The surface covered by the binder was a mostly helical stretch of an RNA-binding protein from the Bacteroidota/Chlorobiota group. It offered a nonpolar strip of leucine, phenylalanine, valine and alanine, with a tyrosine and several charged residues at one end.

Target sequence: MPKDFKSLQEVLGKEKAFEKVRTAAKEYEVLEKFSEIFPDLKKVADAVKIEKGVLFLKVENSVWKSELKFRQTTIIEKINKKFNEAIVKTIRFI

The binder, a nanobody, began with this sequence: QVQLVESGGGLVQAGGSLRLSCAASGSISSSAIMGWYRQAPGKQRELVAAIAGPDFTMYADSVKGRFTLSRDNAKNTVYLQMNSLKPEDTAVYYCNVTDGDWYWGQGTQVTVSS

Folding the sequences together gives this model.
Amino acid sequence: MPKDFKSLQEVLGKEKAFEKVRTAAKEYEVLEKFSEIFPDLKKVADAVKIEKGVLFLKVENSVWKSELKFRQTTIIEKINKKFNEAIVKTIRFI
Amino acid sequence: QVQLVESGGGLVQAGGSLRLSCAASGSISSSAIMGWYRQAPGKQRELVAAIAGPDFTMYADSVKGRFTLSRDNAKNTVYLQMNSLKPEDTAVYYCNVTDGDWYWGQGTQVTVSS
């Protein structure tokens, strides 16, 4: 418990249980908004889940899978910049 | 902005059940966290249960297996089903929505008598 209590929200917002819920909420938002962030990928890739910083992208076409592997760093940077947080660390193509 | 309407509190004997509900009005984002906190006299407010996204739920260890949080997305409403209530569950229960800012209900008293 912090010694310099300023507000209830500041104390609760730093608790480990809340950080887990906050992380889950952010990951869900990335998945939900993936097609909005990358309209050109709407028909070729599905964002399935994020686990421990790994974004799972389902890509049916092998040519597109190769293309997206080449763009991996750009995809990660755009996501993390939009949310101002390092939500995605790597991508796994499935 | 976001207003929260709570209901369902009251007095119940140990071993009994109560169901709390909280309806959120106003615009909340898909990344909003909804849930329940409680505060007993002389204690710090603590997380009871929270839900994020479609199926991520978090429960305090003291209520796991006894309390169930569910959400009706069509009505922006969360429900806390409280079973096998104990006197130590006696507290004011606060609905909470976190959506950039923190929003609180006025609280509803739950009293569990032995």
């Amino acid at each position: 418990m912090p010694k310099d209590f300023k507000s209830l929200q500041e104390v609760l917002g730093k608790e480990k249980a809340f950080e887990k819920v906050r992380t889950a909420a952010k990951e869900y938002e990335v998945l939900e908004k993936f097609s909005e962030i990358f309209p050109d990928l709407k028909k070729v890739a599905d964002a399935v889940k994020i686990e421990k910083g790994v974004l799972f992208l389902k890509v049916e076409n092998s040519v597109w899978k190769s293309e997206l592997k080449f763009r991996q760093t750009t995809i990660i940077e755009k996501i993390n910049k939009k949310f101002n947080e390092a939500i995605v660390k790597t991508i796994r193509f499935i | 902005q976001v207003q929260l309407v709570e209901s369902g509190g009251g007095l119940v004997q140990a071993g009994g059940s109560l169901r709390l509900s909280c309806a959120a009005s106003g615009s909340i984002s898909s990344s909003a966290i909804m849930g329940w906190y409680r505060q007993a006299p002389g204690k710090q407010r603590e997380l009871v249960a929270a839900i994020a996204g479609p199926d991520f739920t978090m429960y305090a260890d003291s209520v796991k297996g006894r309390f169930t949080l569910s959400r009706d997305n069509a009505k922006n409403t969360v429900y806390l089903q409280m079973n096998s209530l104990k006197p130590e569950d006696t507290a004011v229960y606060y609905c909470n929505v976190t959506d950039g800012d923190w929003y609180w209900g006025q609280g509803t008293q739950v009293t569990v008598s032995s």

Residues were numbered sequentially along each chain, not by an antibody scheme. All structures and outcomes came from computation, and no affinity was measured.

In the starting model, the binder's CDR1 loop reached from target Phe18 to Glu32, and CDR2 lay around target Val21 and Ala24. CDR3 and nearby framework residues covered target Leu8, Leu12 and their neighbours. Each mutant was made from, and compared with, the best design up to that point, called the working design.

The first mutant carried tyrosine in place of Ser31, which had rested against target Glu29, and aspartate in place of Gly53, which had grazed target Tyr28. The pair was predicted to destabilize the complex greatly and was discarded. No reliable binding pose emerged, so contacts could not explain the loss.

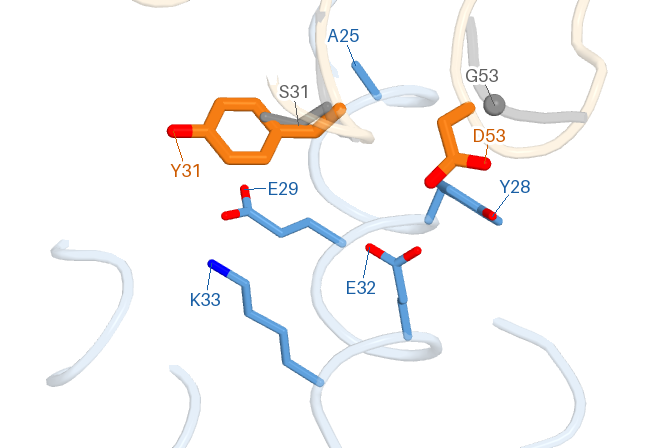
Tyrosine in place of Ser31 and aspartate in place of Gly53, overlaid on the earlier pose near target Tyr28 and Glu29, with old side chains gray, new ones orange and target residues blue. In every panel, a dashed line is a polar contact in that particular model; the text counts only contacts that most of the models share.

Next came proline in place of Ser30, a hydrogen-bond partner of target Glu32, and phenylalanine in place of Trp102, which had covered target Gln9, Leu12, Gly13 and Phe18. The binder's predicted hold was much weaker. Pro30 met target Tyr28 and Glu32, but Phe102 kept only Gln9, and binder Arg45 lost target Leu8. The smaller ring probably could not span the same nonpolar patch, although proline may have contributed.

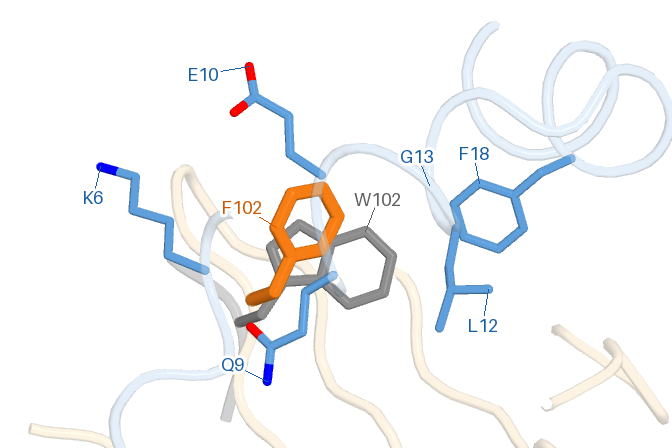
Phenylalanine in place of Trp102, near target Gln9, Leu12 and Phe18.

Aspartate in place of Ser31 and alanine in place of Trp102 altered the residues facing target Glu29 and the Leu12 and Phe18 patch, respectively. Interaction was computed to be strongly disfavoured, with no dependable pose. Loss of the large ring and repulsion between neighbouring acids were both plausible causes.

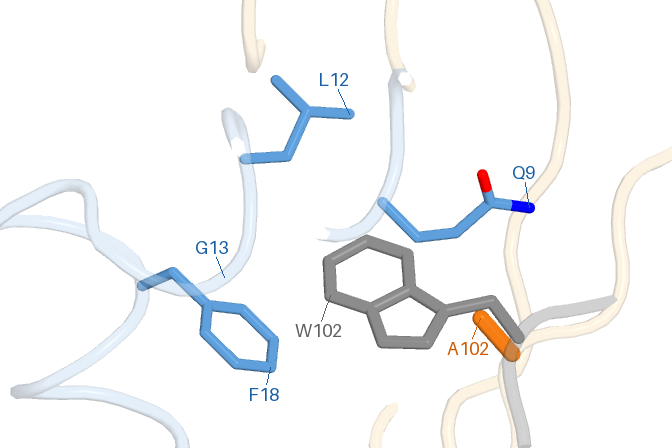
Alanine in place of Trp102, overlaid on the earlier pose beside target Leu12 and Phe18.

The same two contact sites then received tryptophan in place of Ser31 and glutamate in place of Trp102. The modelled complex was greatly destabilized, and the binder could not be placed with confidence. A charged group would probably suit the nonpolar patch poorly, but its effect was not isolated.

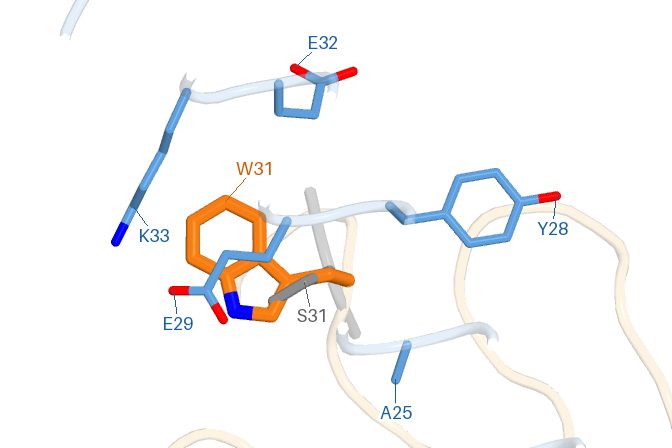
Tryptophan in place of Ser31, near target Tyr28, Glu29 and Glu32.

Another mutant combined leucine in place of Ile33 with tyrosine in place of Phe56. The isoleucine had touched target Phe18, Val21, Arg22 and Ala25, and the phenylalanine target Lys20, Val21 and Ala24. The predicted hold was far weaker, and the pose was uncertain. Since these substitutions only moved a branch and added a hydroxyl, the centre of the interface may have been sensitive to small changes in shape or polarity.

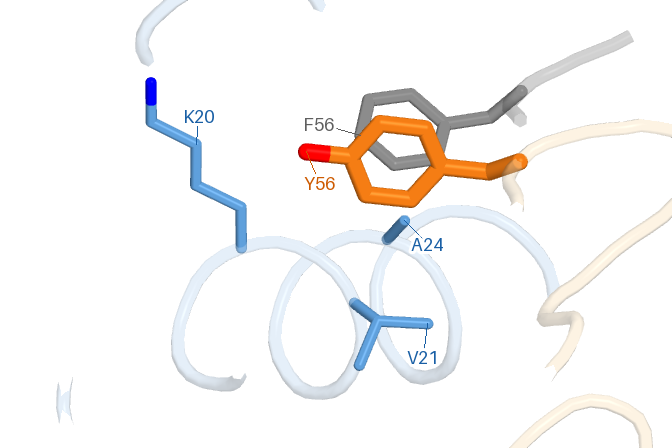
Tyrosine in place of Phe56, near target Lys20, Val21 and Ala24.

Arginine in place of Ala52, which had sat against target Ala24 and Ala25, was paired with leucine in place of Gly53, at the edge of target Tyr28. Interaction was predicted to be heavily disfavoured. No trustworthy pose was found, but the close approach of CDR2 to the helix had probably left little room for long side chains.

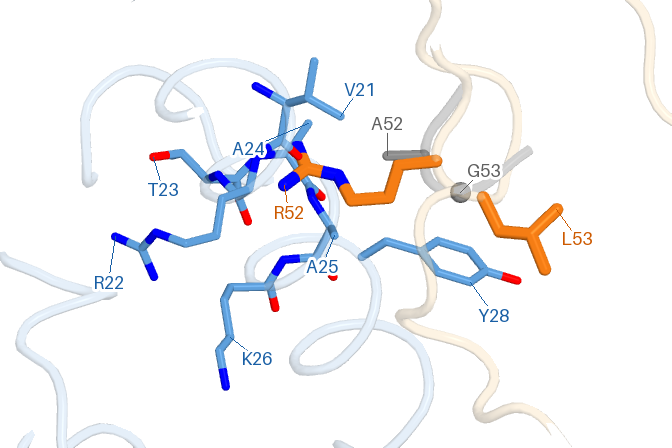
Arginine in place of Ala52 and leucine in place of Gly53, overlaid on the earlier pose near target Ala24, Ala25 and Tyr28.

Aspartate in place of Ser31, beside target Glu29, recurred with arginine in place of Trp102, over target Leu12 and Phe18. This pair destabilized the predicted complex, and the binder adopted a different pose. Asp31 formed a backbone hydrogen bond with target Lys20. Arg102 made a salt bridge with target Glu27, hydrogen-bonded to the Ala24 backbone and leaned on Tyr28. These largely polar contacts apparently did not make up for the original packing.

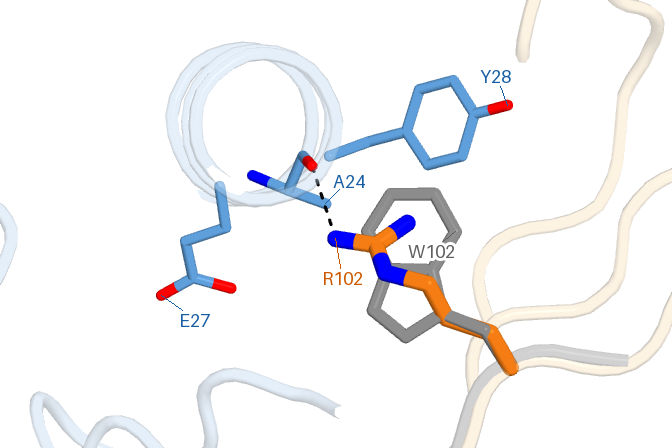
Arginine in place of Trp102, near target Ala24, Glu27 and Tyr28, with the old binder overlaid on the new pose.

Still on the starting sequence, isoleucine in place of Ser30 and glycine in place of Ser31 changed the partners of target Glu32 and Glu29. The predicted hold was stronger, and this mutant became the working design. Ile30 traded the hydrogen bond for packing against target Tyr28 and Glu32, while Gly31 only brushed Ala25 and Glu29. Binder Phe56 lost target Lys20, and binder Met58 lost target Val21. Nonpolar contact with the tyrosine ring may have outweighed these losses, though neither substitution was tested alone.

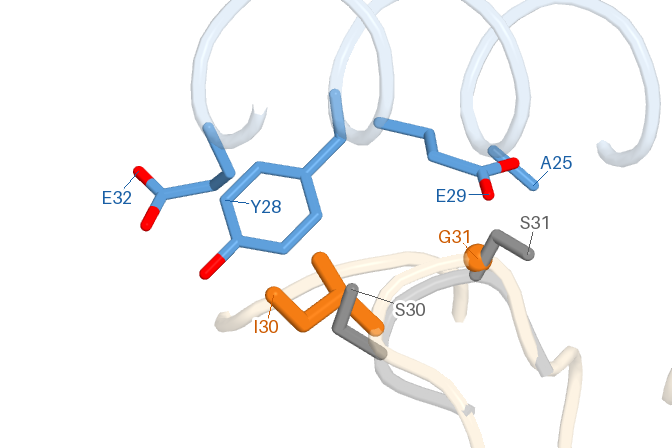
Isoleucine in place of Ser30 and glycine in place of Ser31, near target Tyr28, Glu29 and Glu32.

Valine in place of Phe56, then touching target Val21 and Ala24, accompanied glutamine in place of Met58, which lay on target Ala17 and Lys20. Interaction was strongly disfavoured in the prediction, and the pose shifted. Val56 contacted target Lys20, Val21 and Ala24, and Gln58 hydrogen-bonded to the target backbone at Ala17, Glu19, Lys20 and Val21. Target Phe18 left binder Ile33 and Trp102 for binder Leu47, Ala50 and Gln58. This rearrangement may have cost more than the hydrogen bonds returned.

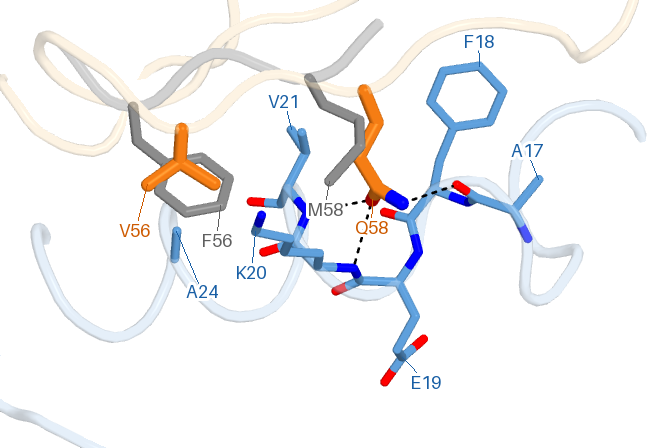
Valine in place of Phe56 and glutamine in place of Met58, near target Ala17, Phe18, Lys20 and Val21.

Isoleucine in place of Gly53 and serine in place of Pro54 altered a turn where the glycine had skimmed target Tyr28 and the proline had pressed on it. The computed complex was much less stable and had no well-defined pose. Glycine and proline have unusual backbone preferences, so their removal may have reshaped the turn.

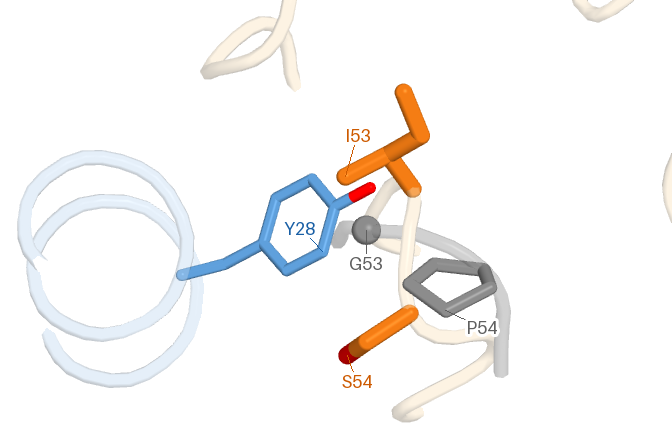
Isoleucine in place of Gly53 and serine in place of Pro54, overlaid on the earlier pose beside target Tyr28.

Phenylalanine in place of Ala50, a contact of target Val21, came with isoleucine in place of Thr98, which had only just reached target Phe18. The expected hold was far weaker. No reliable pose resulted, although crowding of the new ring against the target was a reasonable explanation.

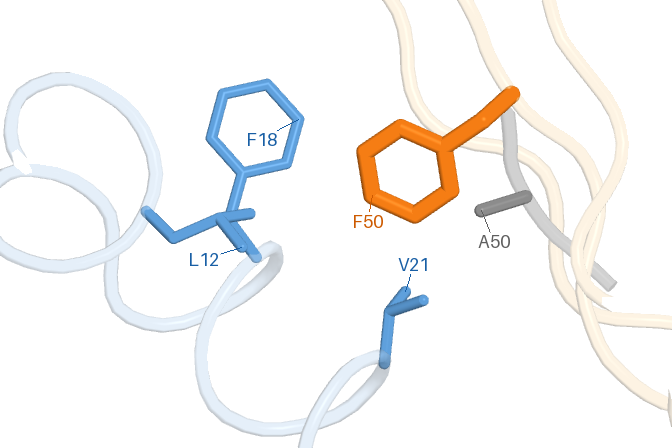
Phenylalanine in place of Ala50, near target Leu12, Phe18 and Val21.

The next mutant had aspartate in place of Gly31, close to target Ala25 and Glu29, and leucine in place of Phe56, on target Val21 and Ala24. Interaction was predicted to be sharply disfavoured, and the binder's position was unresolved. An acid beside a glutamate, the loss of aromatic packing, or both could have been responsible.

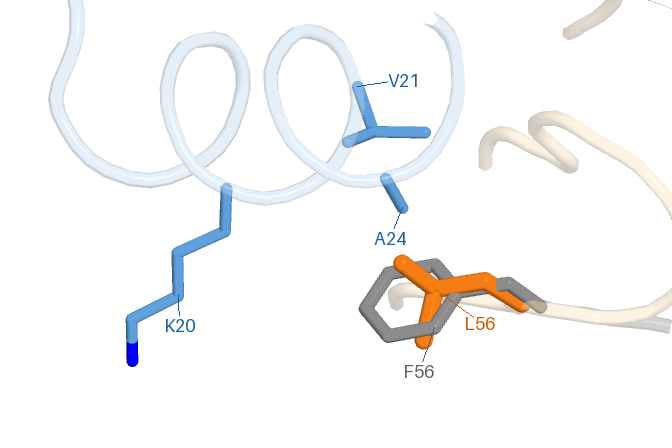
Leucine in place of Phe56, overlaid on the earlier pose near target Lys20, Val21 and Ala24.

Phenylalanine in place of Ala52, opposite target Ala24 and Ala25, was combined with leucine in place of Met58, opposite target Ala17 and Lys20. The pair greatly destabilized the modelled complex, leaving no credible pose. Like arginine, phenylalanine may have been too large for position 52.

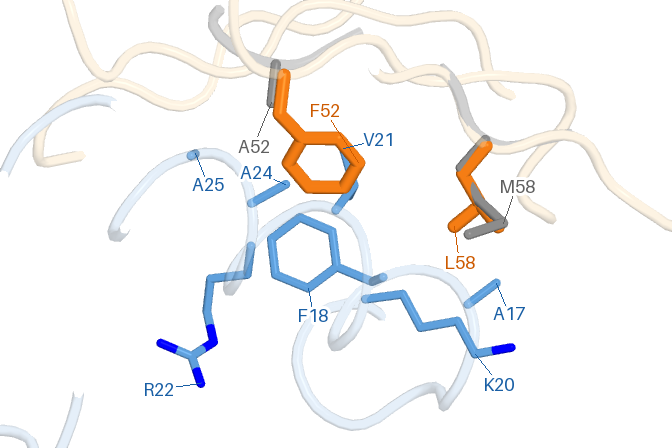
Phenylalanine in place of Ala52 and leucine in place of Met58, overlaid on the earlier pose near target Ala17, Lys20, Ala24 and Ala25.

Leucine in place of Ile30, which had contacted target Tyr28 and Glu32, was joined by phenylalanine in place of Gly31, which had scarcely met target Ala25 and Glu29. The predicted hold was stronger, and both substitutions entered the working design. Leu30 kept target Tyr28, while Phe31 lay against Tyr28, Glu29, Glu32 and Lys33. The ring probably added packing on the tyrosine and the carbon stems of the charged residues, though its contribution could not be separated from that of leucine.

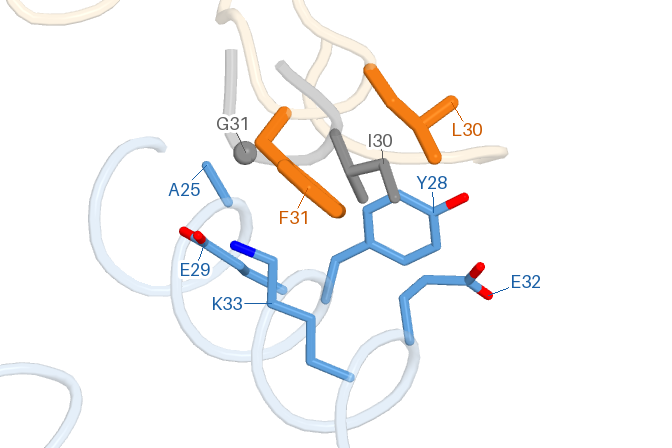
Leucine in place of Ile30 and phenylalanine in place of Gly31, near target Tyr28, Glu29, Glu32 and Lys33.

Glutamate in place of Ala52, facing target Ala24 and Ala25, was tested with glutamine in place of Thr98, which now rested on target Phe18. Interaction was computed to be heavily disfavoured, without a dependable pose. Burying a larger, charged side chain against two alanines was a likely penalty.

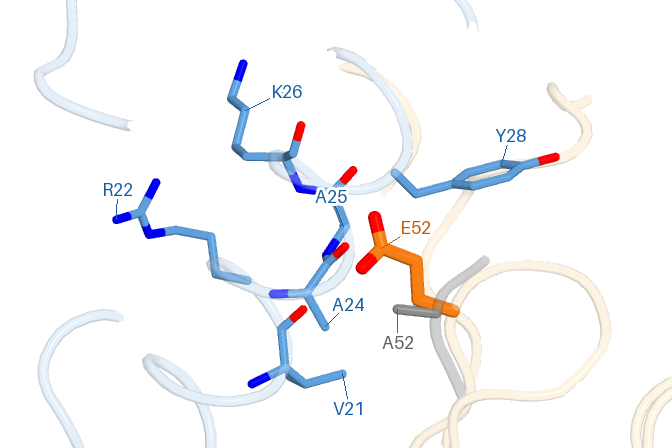
Glutamate in place of Ala52, overlaid on the earlier pose near target Ala24 and Ala25.

Tryptophan in place of both Ala50 and Ala52 changed the residues lying on target Val21, Ala24 and Ala25. The predicted complex was greatly destabilized, and no pose could be assigned with confidence. The rings probably did not fit where methyl groups had met the helix.

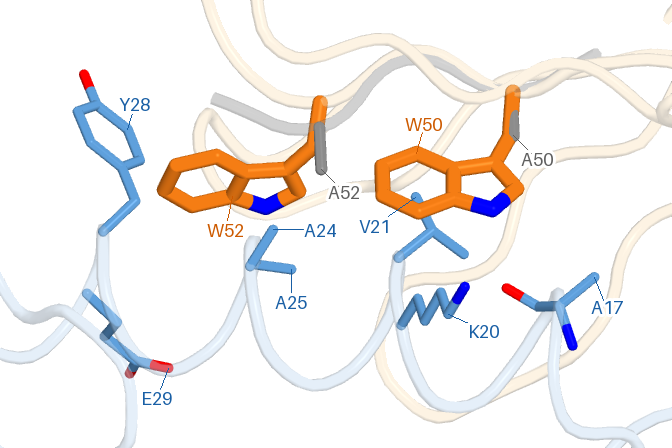
Tryptophan in place of Ala50 and Ala52, overlaid on the earlier pose near target Val21, Ala24 and Ala25.

The best design overall carried leucine in place of Ser30 and phenylalanine in place of Ser31. It was predicted to bind better than the starting nanobody, with moderate confidence in its modelled interface.

Final sequence: QVQLVESGGGLVQAGGSLRLSCAASGSISLFAIMGWYRQAPGKQRELVAAIAGPDFTMYADSVKGRFTLSRDNAKNTVYLQMNSLKPEDTAVYYCNVTDGDWYWGQGTQVTVSS

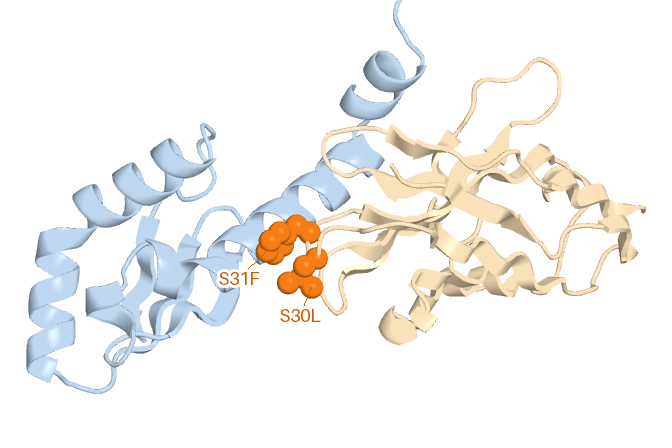
The whole final complex, with the target pale blue, the binder pale orange and side chains that differ from the start as orange spheres.

The predictions favoured a binder that kept the target's nonpolar strip covered. Binder Trp102 supplied a broad ring over target Leu12 and Phe18, and binder Ile33, Phe56 and Met58 supplied nonpolar packing from target Ala17 to Ala25. Framework residues Tyr37, Arg45, Leu47 and Trp104 also made contacts but were never varied. Gains came only at binder positions 30 and 31, where an aliphatic residue followed by phenylalanine best suited the surface around target Tyr28.

Because substitutions always came in pairs, preferences at single positions remained inferences. Within that limit, the predictions favoured small side chains at binder positions 50 and 52 and an intact Gly53 and Pro54 turn. They argued against added bulk or charge in that part of CDR2, aspartate at position 31, and exchanging Trp102 for a smaller or charged residue.